# Editing a nanobody against a Hyphomicrobiales endonuclease domain-containing protein

The target is an endonuclease domain-containing protein from Hyphomicrobiales.

Target sequence: MRTSAEVKLWNELRAHRLMGLGFRRQFPIAGYIVDFACSEKKLIVEVDGSQHGQGDAVAGDAARTLRLEQDGWTVLRFWNDDIIPDIDNVCQHIVIAAGLGRASE

Starting nanobody, the first reference: EVQLVESGGGLVQPGGSLRLSCAASGFNLFLYEMHWVRQAPGKGLEWIGRIYGLIRPRYAPSLKSLVTISRDNSKNTLYLQMNSLRAEDTATYYCVRDLGPDLDEDLGHWGQGTTVTVSS

In silico complex, binder last:
Amino acid sequence: MRTSAEVKLWNELRAHRLMGLGFRRQFPIAGYIVDFACSEKKLIVEVDGSQHGQGDAVAGDAARTLRLEQDGWTVLRFWNDDIIPDIDNVCQHIVIAAGLGRASE
Amino acid sequence: EVQLVESGGGLVQPGGSLRLSCAASGFNLFLYEMHWVRQAPGKGLEWIGRIYGLIRPRYAPSLKSLVTISRDNSKNTLYLQMNSLRAEDTATYYCVRDLGPDLDEDLGHWGQGTTVTVSS
Repeated sequence: MRTSAEVKLWNELRAHRLMGLGFRRQFPIAGYIVDFACSEKKLIVEVDGSQHGQGDAVAGDAARTLRLEQDGWTVLRFWNDDIIPDIDNVCQHIVIAAGLGRASE
Repeated sequence: EVQLVESGGGLVQPGGSLRLSCAASGFNLFLYEMHWVRQAPGKGLEWIGRIYGLIRPRYAPSLKSLVTISRDNSKNTLYLQMNSLRAEDTATYYCVRDLGPDLDEDLGHWGQGTTVTVSS
């Protein structure tokens, strides 16, 4: 259930550590429980298990994502295999999505 | 409205190279996991690779040395560079946002596809 990737990411997000953003864990939104949410930026971060089956695709709930996006949330999904070796880049991705950074030109 | 429009397909000789484009509108391409998928005539869908923000790109092992996925954030456009093309690379190529499990084309946002024919 809680993975080392989820723990690793939470250690970066908790207590406003990432650029002052206020994240909460296991946050209820629209009938779903999301891994991490920053309400001020309407930003959801999901950590999905390492699924290296067919085409690196993992069973995401497309209806879940669509519903959250209809409610104005930006949903970011990261795999365990992306987080563990690349935590700094994952965090920068989140900062850019929150509007506090700049995407590469 | 999410839209994806692939282009750049056509006829190419074996051993040649080709770059496909996918113009995205209605969302910021950098923020979403973007994939390339292809379907050869009479065959099922085959995943090629994906790109996602600053996270390292990933590729199907059989294609890893032959393809490169990139994007231009200022044009909100995704690219697929293909090299050393073979007849078996003949297919319709799709870009996909939020690819579903088992390549289920009822999930995710799919473009219309662009057709590549590798023939002498």

Every structure and binding outcome here is computed rather than measured.

1. How do R50K, Y52S and R58N alter the way the nanobody recognises the target? In its CDR2 loop, Arg50 and Arg58 form salt bridges with target Asp82, while Tyr52 lies against Arg77, Phe78 and His93 and hydrogen-bonds to the Arg77 backbone. Predicted recognition worsens. No reliable pose emerges, but losing the ring and both arginines together plausibly removes an anchor.

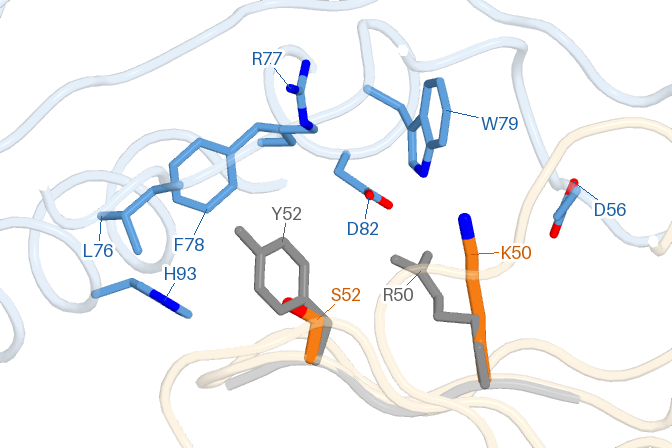
Y52S and R50K laid onto the earlier pose, with old side chains gray, new ones orange and target residues, including Arg77, Phe78 and Asp82, blue. The close-ups each come from a single predicted structure, whose polar contacts are dashed; the text counts only contacts that most of the models share.

2. Do R56Y and L99D undermine what the reference already does well? Binder Arg56 in CDR2 only grazes target Asp86, and Leu99 in CDR3 grazes target Ala57. Yes, predicted binding weakens. The variant cannot be placed with confidence, and those faint contacts do not explain the loss.

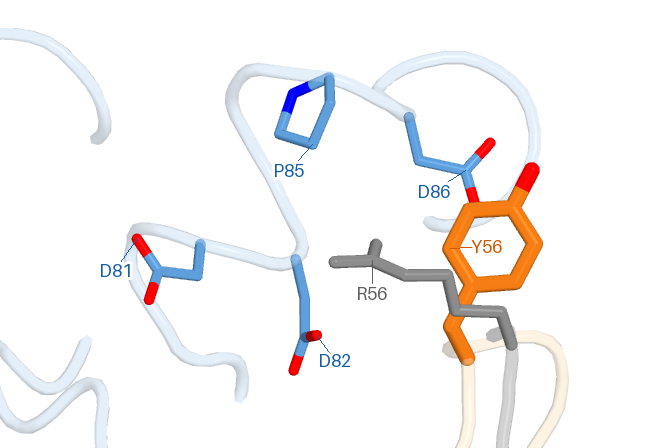
R56Y near target Asp81, Asp82, Pro85 and Asp86.

3. Can you tell whether R97H damages the interface? Arg97, in the binder's CDR3, makes a salt bridge with target Glu69. Predicted binding holds about level, and the reference stays. Histidine is shorter and mostly neutral, but the pose is too uncertain to show what becomes of the pairing.

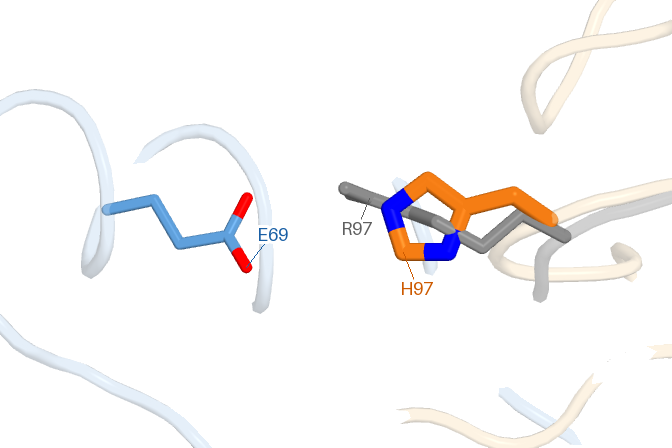
R97H beside target Glu69.

4. Is the interaction likely to be reinforced by L31I and D102E? Leu31 in CDR1 rests on target Ala97, while Asp102 in CDR3 has no steady partner. Yes, predicted binding improves, and both edits enter the reference. Ile31 keeps the Ala97 contact and adds a backbone hydrogen bond to target His93, while Glu102 remains unengaged. Isoleucine's branching may settle the loop, though neither edit is tested alone.

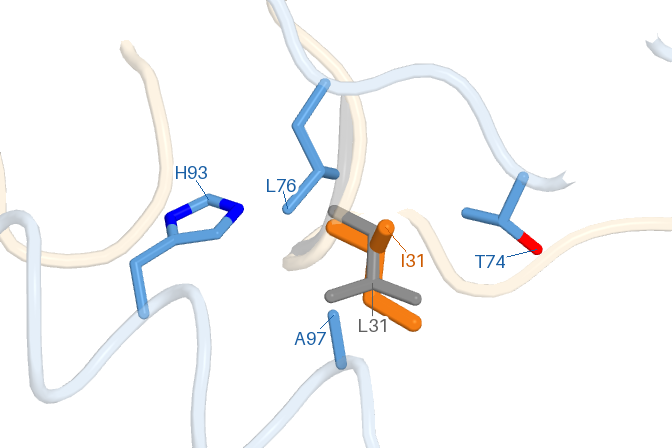
L31I among target Thr74, Leu76, His93 and Ala97.

5. How does R58H change recognition? In the new reference, binder Arg58 only brushes target Trp79, Asp81 and Asp82. Recognition is predicted to worsen. There is no dependable pose, but a positive charge may be useful near these aspartates even without close contact.

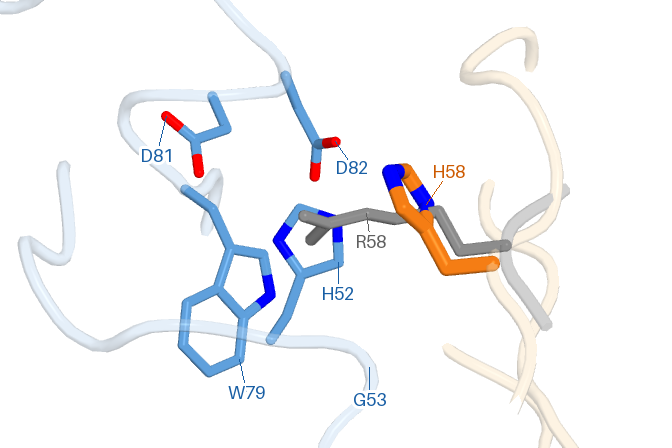
R58H near target Trp79, Asp81 and Asp82.

6. Does R58L undercut the reference? It puts a hydrophobic side chain in place of the same arginine, at the edge of target Trp79, Asp81 and Asp82. Yes, modelled binding declines, again without a trustworthy pose. Histidine and leucine both lack arginine's reach and dependable charge, which suggests this acidic patch prefers those properties.

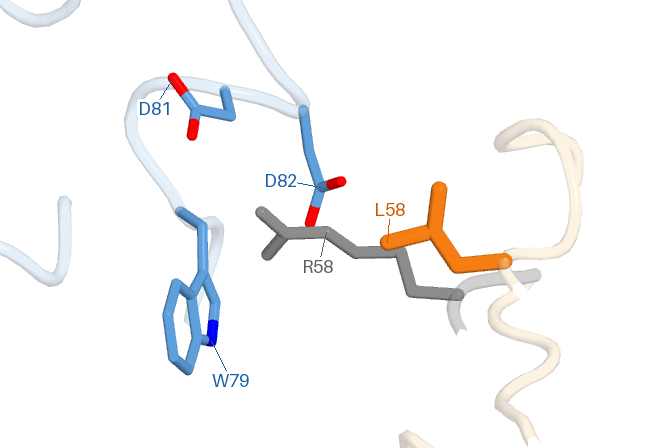
R58L beside target Trp79, Asp81 and Asp82.

7. Would you expect E33M, I55L and D104G to damage the interface? Glu33 in CDR1 skims target Trp79, Ile55 in CDR2 sits against target Phe78, Asp82, Asn89 and Val90, and Asp104 in CDR3 has no stable contact. Predicted binding benefits greatly, and this variant becomes the reference. The pose shifts: Leu55 keeps the same neighbours, binder Met33, His35 and Arg50 gather on target Trp79, and binder Arg58 meets target Asp81. Methionine probably suits the indole ring better than glutamate does, and shedding negative charge may help on an acidic surface, but the edits share the credit.

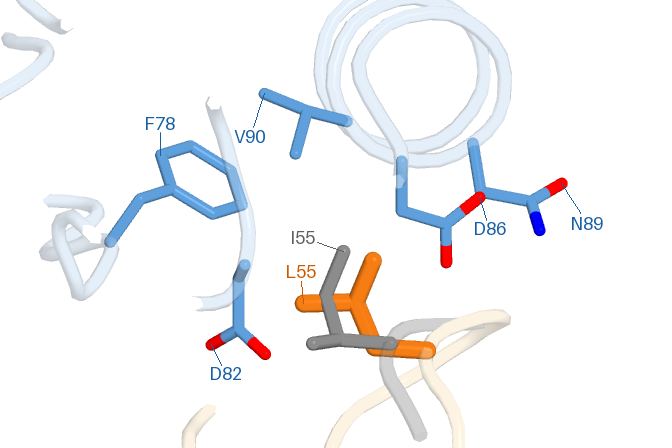
I55L among target Phe78, Asp82, Asn89 and Val90.

8. Are F30W, G100K and P101Y likely to strengthen the interaction? Phe30 in CDR1 covers target His93, Ile96 and Ala103. In CDR3, Gly100 grazes target Asp61 and Arg77, and Pro101 rests on target Asp48 and Asp61. No, the computed interaction weakens. Trp30 keeps the same partners and Lys100 gains a salt bridge to Asp48, but Tyr101 only brushes target His52. Binder Leu99 loses its hold on target Ala62, Thr65 and Leu66, which may outweigh the new charge pair.

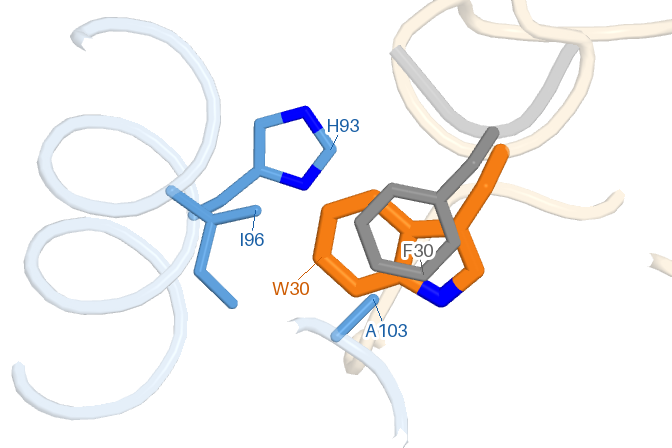
F30W against target His93, Ile96 and Ala103.

9. What do L55I, E102D and H109A do to recognition? Binder Leu55 contacts target Phe78, Asp82, Asn89 and Val90. In CDR3, Glu102 now leans on target Val58, and His109 skims target Leu66. Predicted recognition worsens sharply. In a shifted pose, Ile55 loses Asn89 and Val90, the other edited residues have no steady partners, and binder His35 and Arg58 leave target Trp79. Leucine's shape may fit here better than its isomer's, although the other edits could contribute.

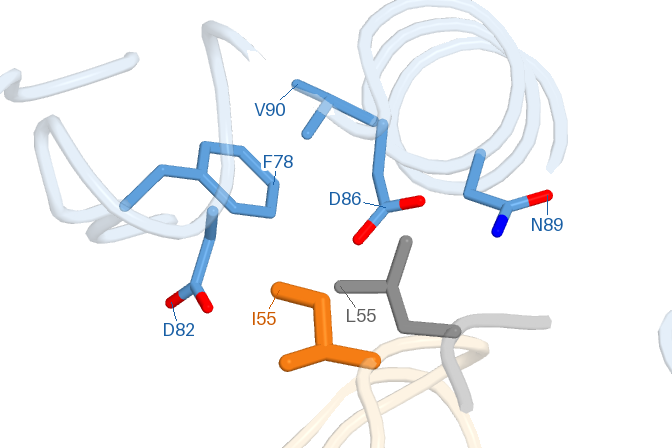
L55I with target Phe78, Asp82, Asn89 and Val90.

10. Do Y32M, R97H and H109L erode the reference's strengths? Tyr32 in CDR1 lightly touches target Glu69, Thr74 and Val75, binder Arg97 pairs with Glu69, and binder His109 grazes target Leu66. Yes, expected binding drops. Met32 just reaches Thr74, His97 merely brushes Glu69, and Leu109 has no lasting contact. Binder Phe30 also loses target His93, and binder Leu99 loses Leu66. Since R97H alone is tolerated in the starting design, the missing salt bridge may be only part of the cause.

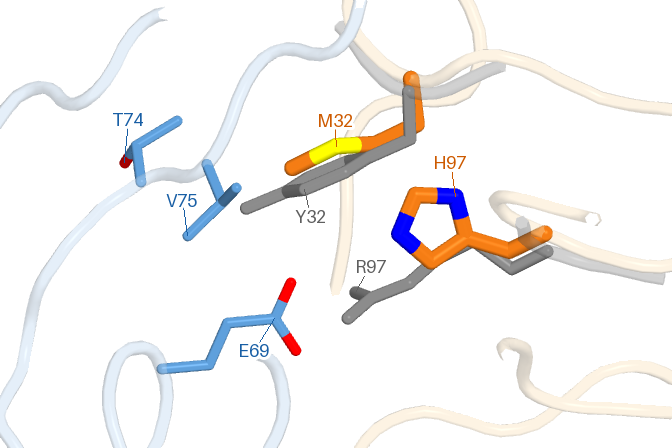
Y32M and R97H near target Glu69, Thr74 and Val75.

11. Can you say whether M33D harms the interface? Binder Met33 lies against target Trp79. Yes, predicted binding suffers badly. Asp33 hardly reaches the ring, and the pose moves, bringing binder Asp98 near the like-charged target Glu69 and pulling binder Leu99 from target Ala62 and the hydrogen bond with Thr65. A short, charged side chain appears to be a poor substitute for flexible, nonpolar cover on the tryptophan.

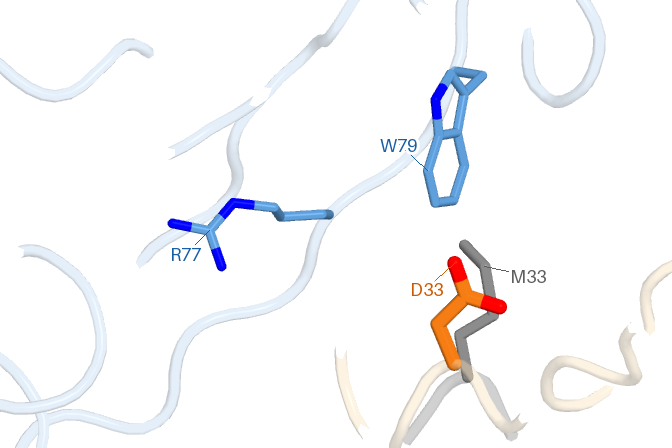
M33D beside target Arg77 and Trp79.

12. Should R50H, Y52W and P101Y reinforce the interaction? Binder Arg50 rests on target Trp79 and pairs with Asp82, binder Tyr52 engages target Arg77, Phe78 and His93, and binder Pro101 meets target Asp48 and Asp61. No, the modelled interaction is far weaker. With no reliable pose, lost charge at position 50 and crowding at position 52 are only possible explanations.

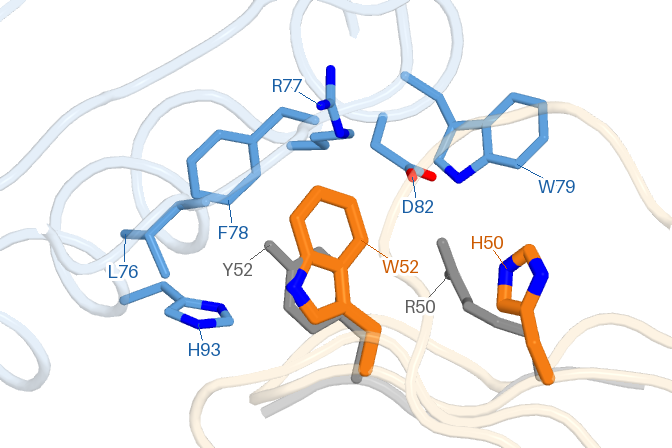
Y52W and R50H near target Arg77, Phe78, Trp79, Asp82 and His93.

13. How do M33S, G100T and P101R affect recognition? Binder Met33 covers target Trp79, binder Gly100 skims target Asp61 and Arg77, and binder Pro101 sits on target Asp48 and Asp61. Computed recognition worsens. Thr100 settles against Asp61, but Ser33 and Arg101 find no steady partners, and binder Leu99 loses target Ala62 and Thr65. Serine may be too small to cover Trp79, though the CDR3 edits could also disturb their loop.

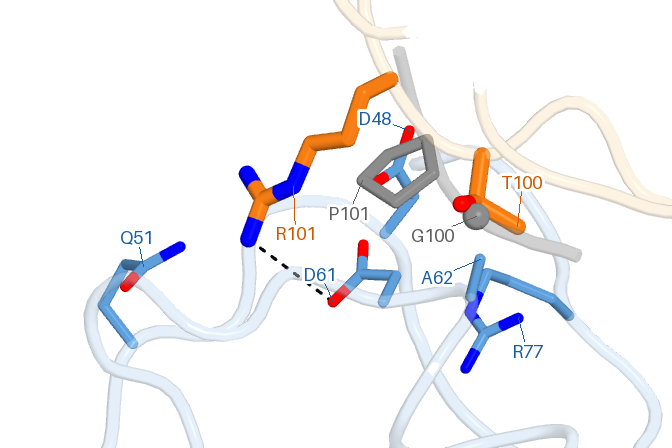
P101R and G100T near target Asp48, Asp61 and Arg77.

14. Do R50F and P101Y undermine the reference? Binder Arg50 spans target Trp79 and Asp82, while binder Pro101 contacts target Asp48 and Asp61. Yes, predicted binding falls steeply. The pose shifts, leaving Phe50 without a stable contact and Tyr101 just grazing Asp61, while binder Leu55 slips off target Phe78 and Asn89. Phenylalanine cannot replace the salt bridge, a likely contributor to the loss.

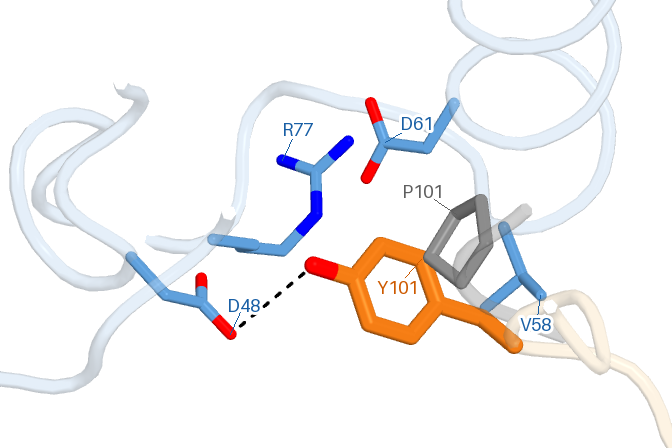
P101Y near target Asp48, Val58, Asp61 and Arg77, with the old binder laid onto the new pose.

15. Would I31H, Y52Q and P101G damage the interface? Binder Ile31 contacts target His93, Ile96 and Ala97, binder Tyr52 lies across target Arg77, Phe78 and His93, and binder Pro101 meets target Asp48 and Asp61. Yes, binding is expected to suffer greatly. His31 preserves the old contacts, and Gln52 keeps the hydrogen bond to the Arg77 backbone but loses the packing on that residue. Gly101 only skims target Val58 and Asp61, and binder His35 and Arg58 leave target Trp79 as the pose moves. The missing ring and a more flexible CDR3 may both matter.

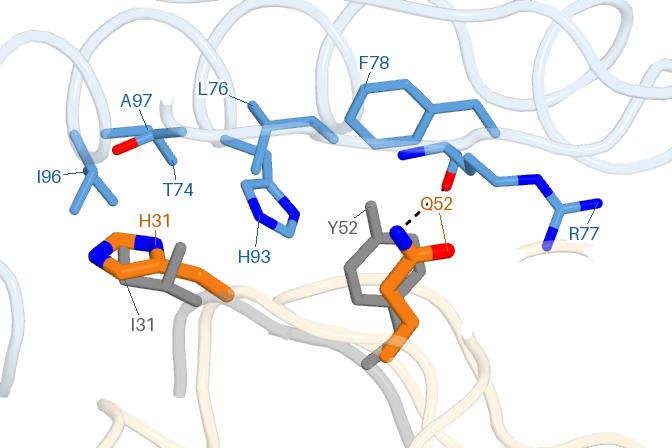
I31H and Y52Q among target Arg77, Phe78, His93, Ile96 and Ala97.

16. Is R97N likely to reinforce the interaction? Binder Arg97 forms the salt bridge with target Glu69. No, predicted binding is much weaker. Asn97 has no steady contact, the pose shifts, and binder Leu99 loses target Ala62 and Thr65. In this reference the bridge may hold CDR3 against the target helix, although the starting design tolerates histidine here.

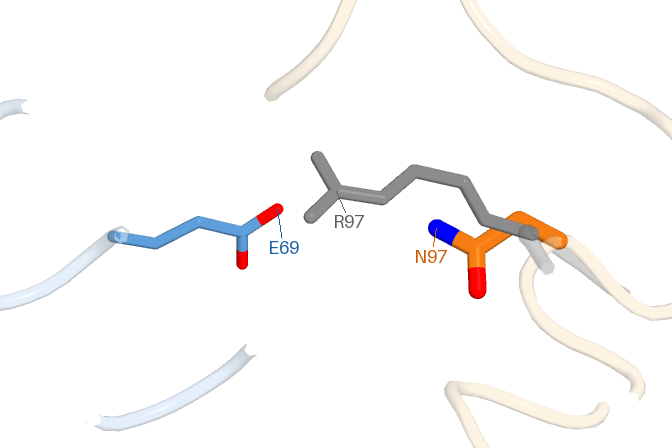
R97N beside target Glu69.

17. How does P101F alter recognition? Binder Pro101 sits against target Asp48 and Asp61. Predicted recognition improves, and the edit joins the reference. Phe101 only brushes target Gly55, so its contacts do not explain the gain. The result also cautions against blaming the similar tyrosine for earlier losses, since P101Y always comes with other edits.

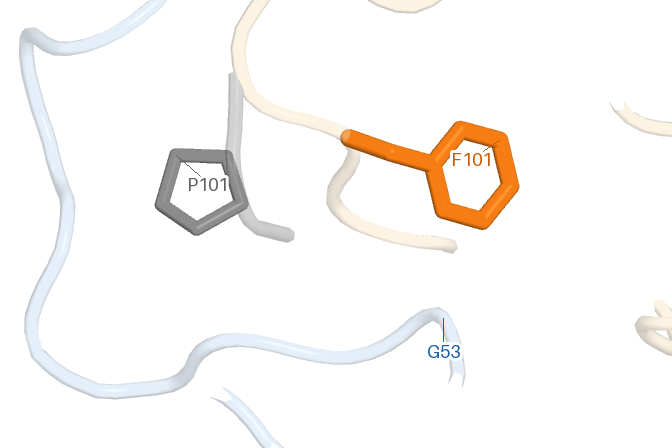
P101F near target Gly53, with the old binder laid onto the new pose.

18. Do Y52F, L54N and D106Y undo what the reference does well? Binder Tyr52 contacts target Arg77, Phe78 and His93, Leu54 in CDR2 rests on target Asn89, Gln92 and Ile96, and Asp106 in CDR3 has no steady partner. No, predicted binding keeps pace, though the edits are not carried forward. Phe52 keeps the packing without the hydrogen bond to Arg77, Asn54 grazes Asn89, and Tyr106 stays unengaged. The ring at position 52 seems to matter more than its hydroxyl.

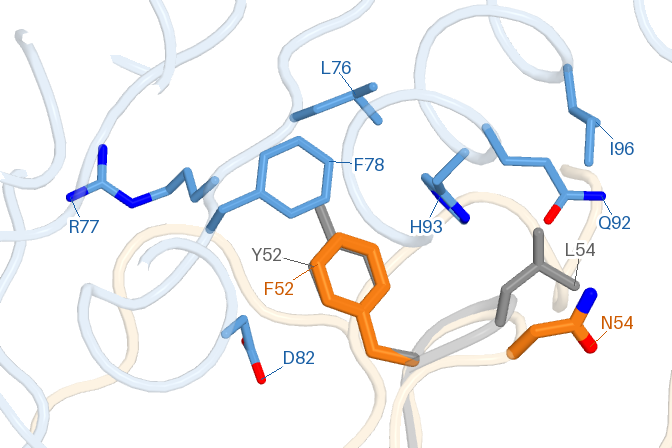
Y52F and L54N near target Arg77, Phe78, Gln92, His93 and Ile96.

19. Can you tell whether L55F harms the interface? Binder Leu55 nestles among target Phe78, Asp82, Asn89 and Val90. Yes, modelled binding suffers severely. Phe55 keeps those neighbours and adds target Asp86, but binder Arg50 loses its salt bridge to Asp82, and binder His35 and Arg58 come off target Trp79. The larger ring probably fits only at the expense of nearby contacts.

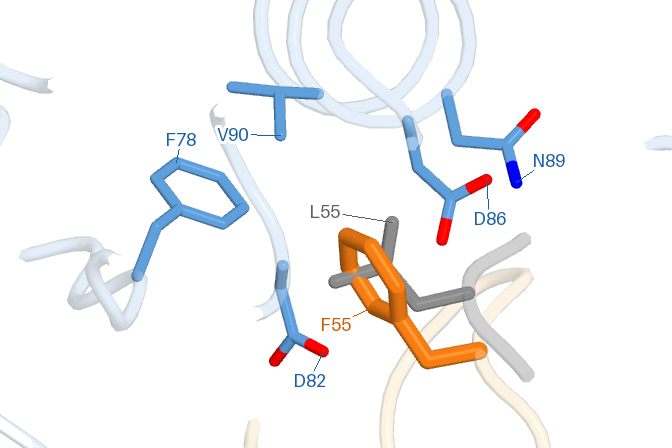
L55F among target Phe78, Asp82, Asp86, Asn89 and Val90.

The best design overall is variant 17, which carries L31I, E33M, I55L, P101F, D102E and D104G. It is predicted to bind far better than the starting nanobody, with a confidently modelled interface.

Final sequence: EVQLVESGGGLVQPGGSLRLSCAASGFNLFIYMMHWVRQAPGKGLEWIGRIYGLLRPRYAPSLKSLVTISRDNSKNTLYLQMNSLRAEDTATYYCVRDLGFELGEDLGHWGQGTTVTVSS

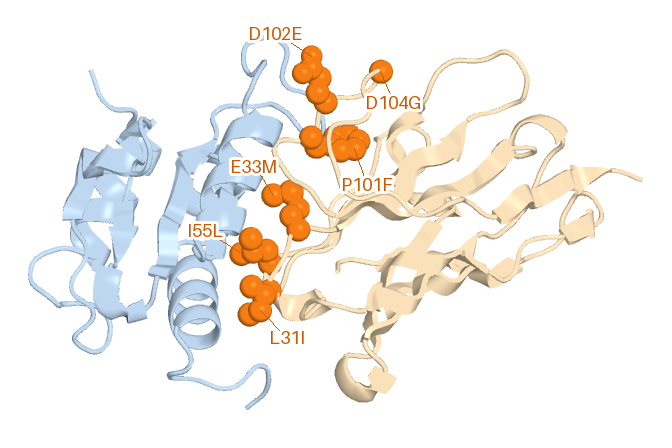
The final complex, with the target pale blue, the binder pale orange and side chains that differ from the start as orange spheres.

The predictions favor a binder that surrounds target Trp79 and complements the acidic residues beside it. Nonpolar Met33 and His35 on the binder cover the ring, while Arg50 and Arg58 both touch it and form salt bridges with target Asp82. Binder position 52 appears to want a tyrosine or phenylalanine ring against target Arg77, Phe78 and His93. Position 55 does best with leucine, between target Phe78 and Val90, while position 54 seems more forgiving.

On the target's helices, the favored design lays Phe30 and Ile31 over the patch formed by target His93, Ile96 and Ala97. Binder Arg97 pairs with target Glu69, and binder Leu99 holds target Ala62, Thr65 and Leu66. Phenylalanine is preferred to proline at binder position 101, for reasons the contacts leave open.

The predictions argue against short polar or acidic side chains at binder position 33, extra bulk at 55, and giving up the arginines at 50, 58 or, in the improved pose, 97. They also disfavor gaining a local contact at the cost of the cluster around target Trp79 or the grip of binder Leu99.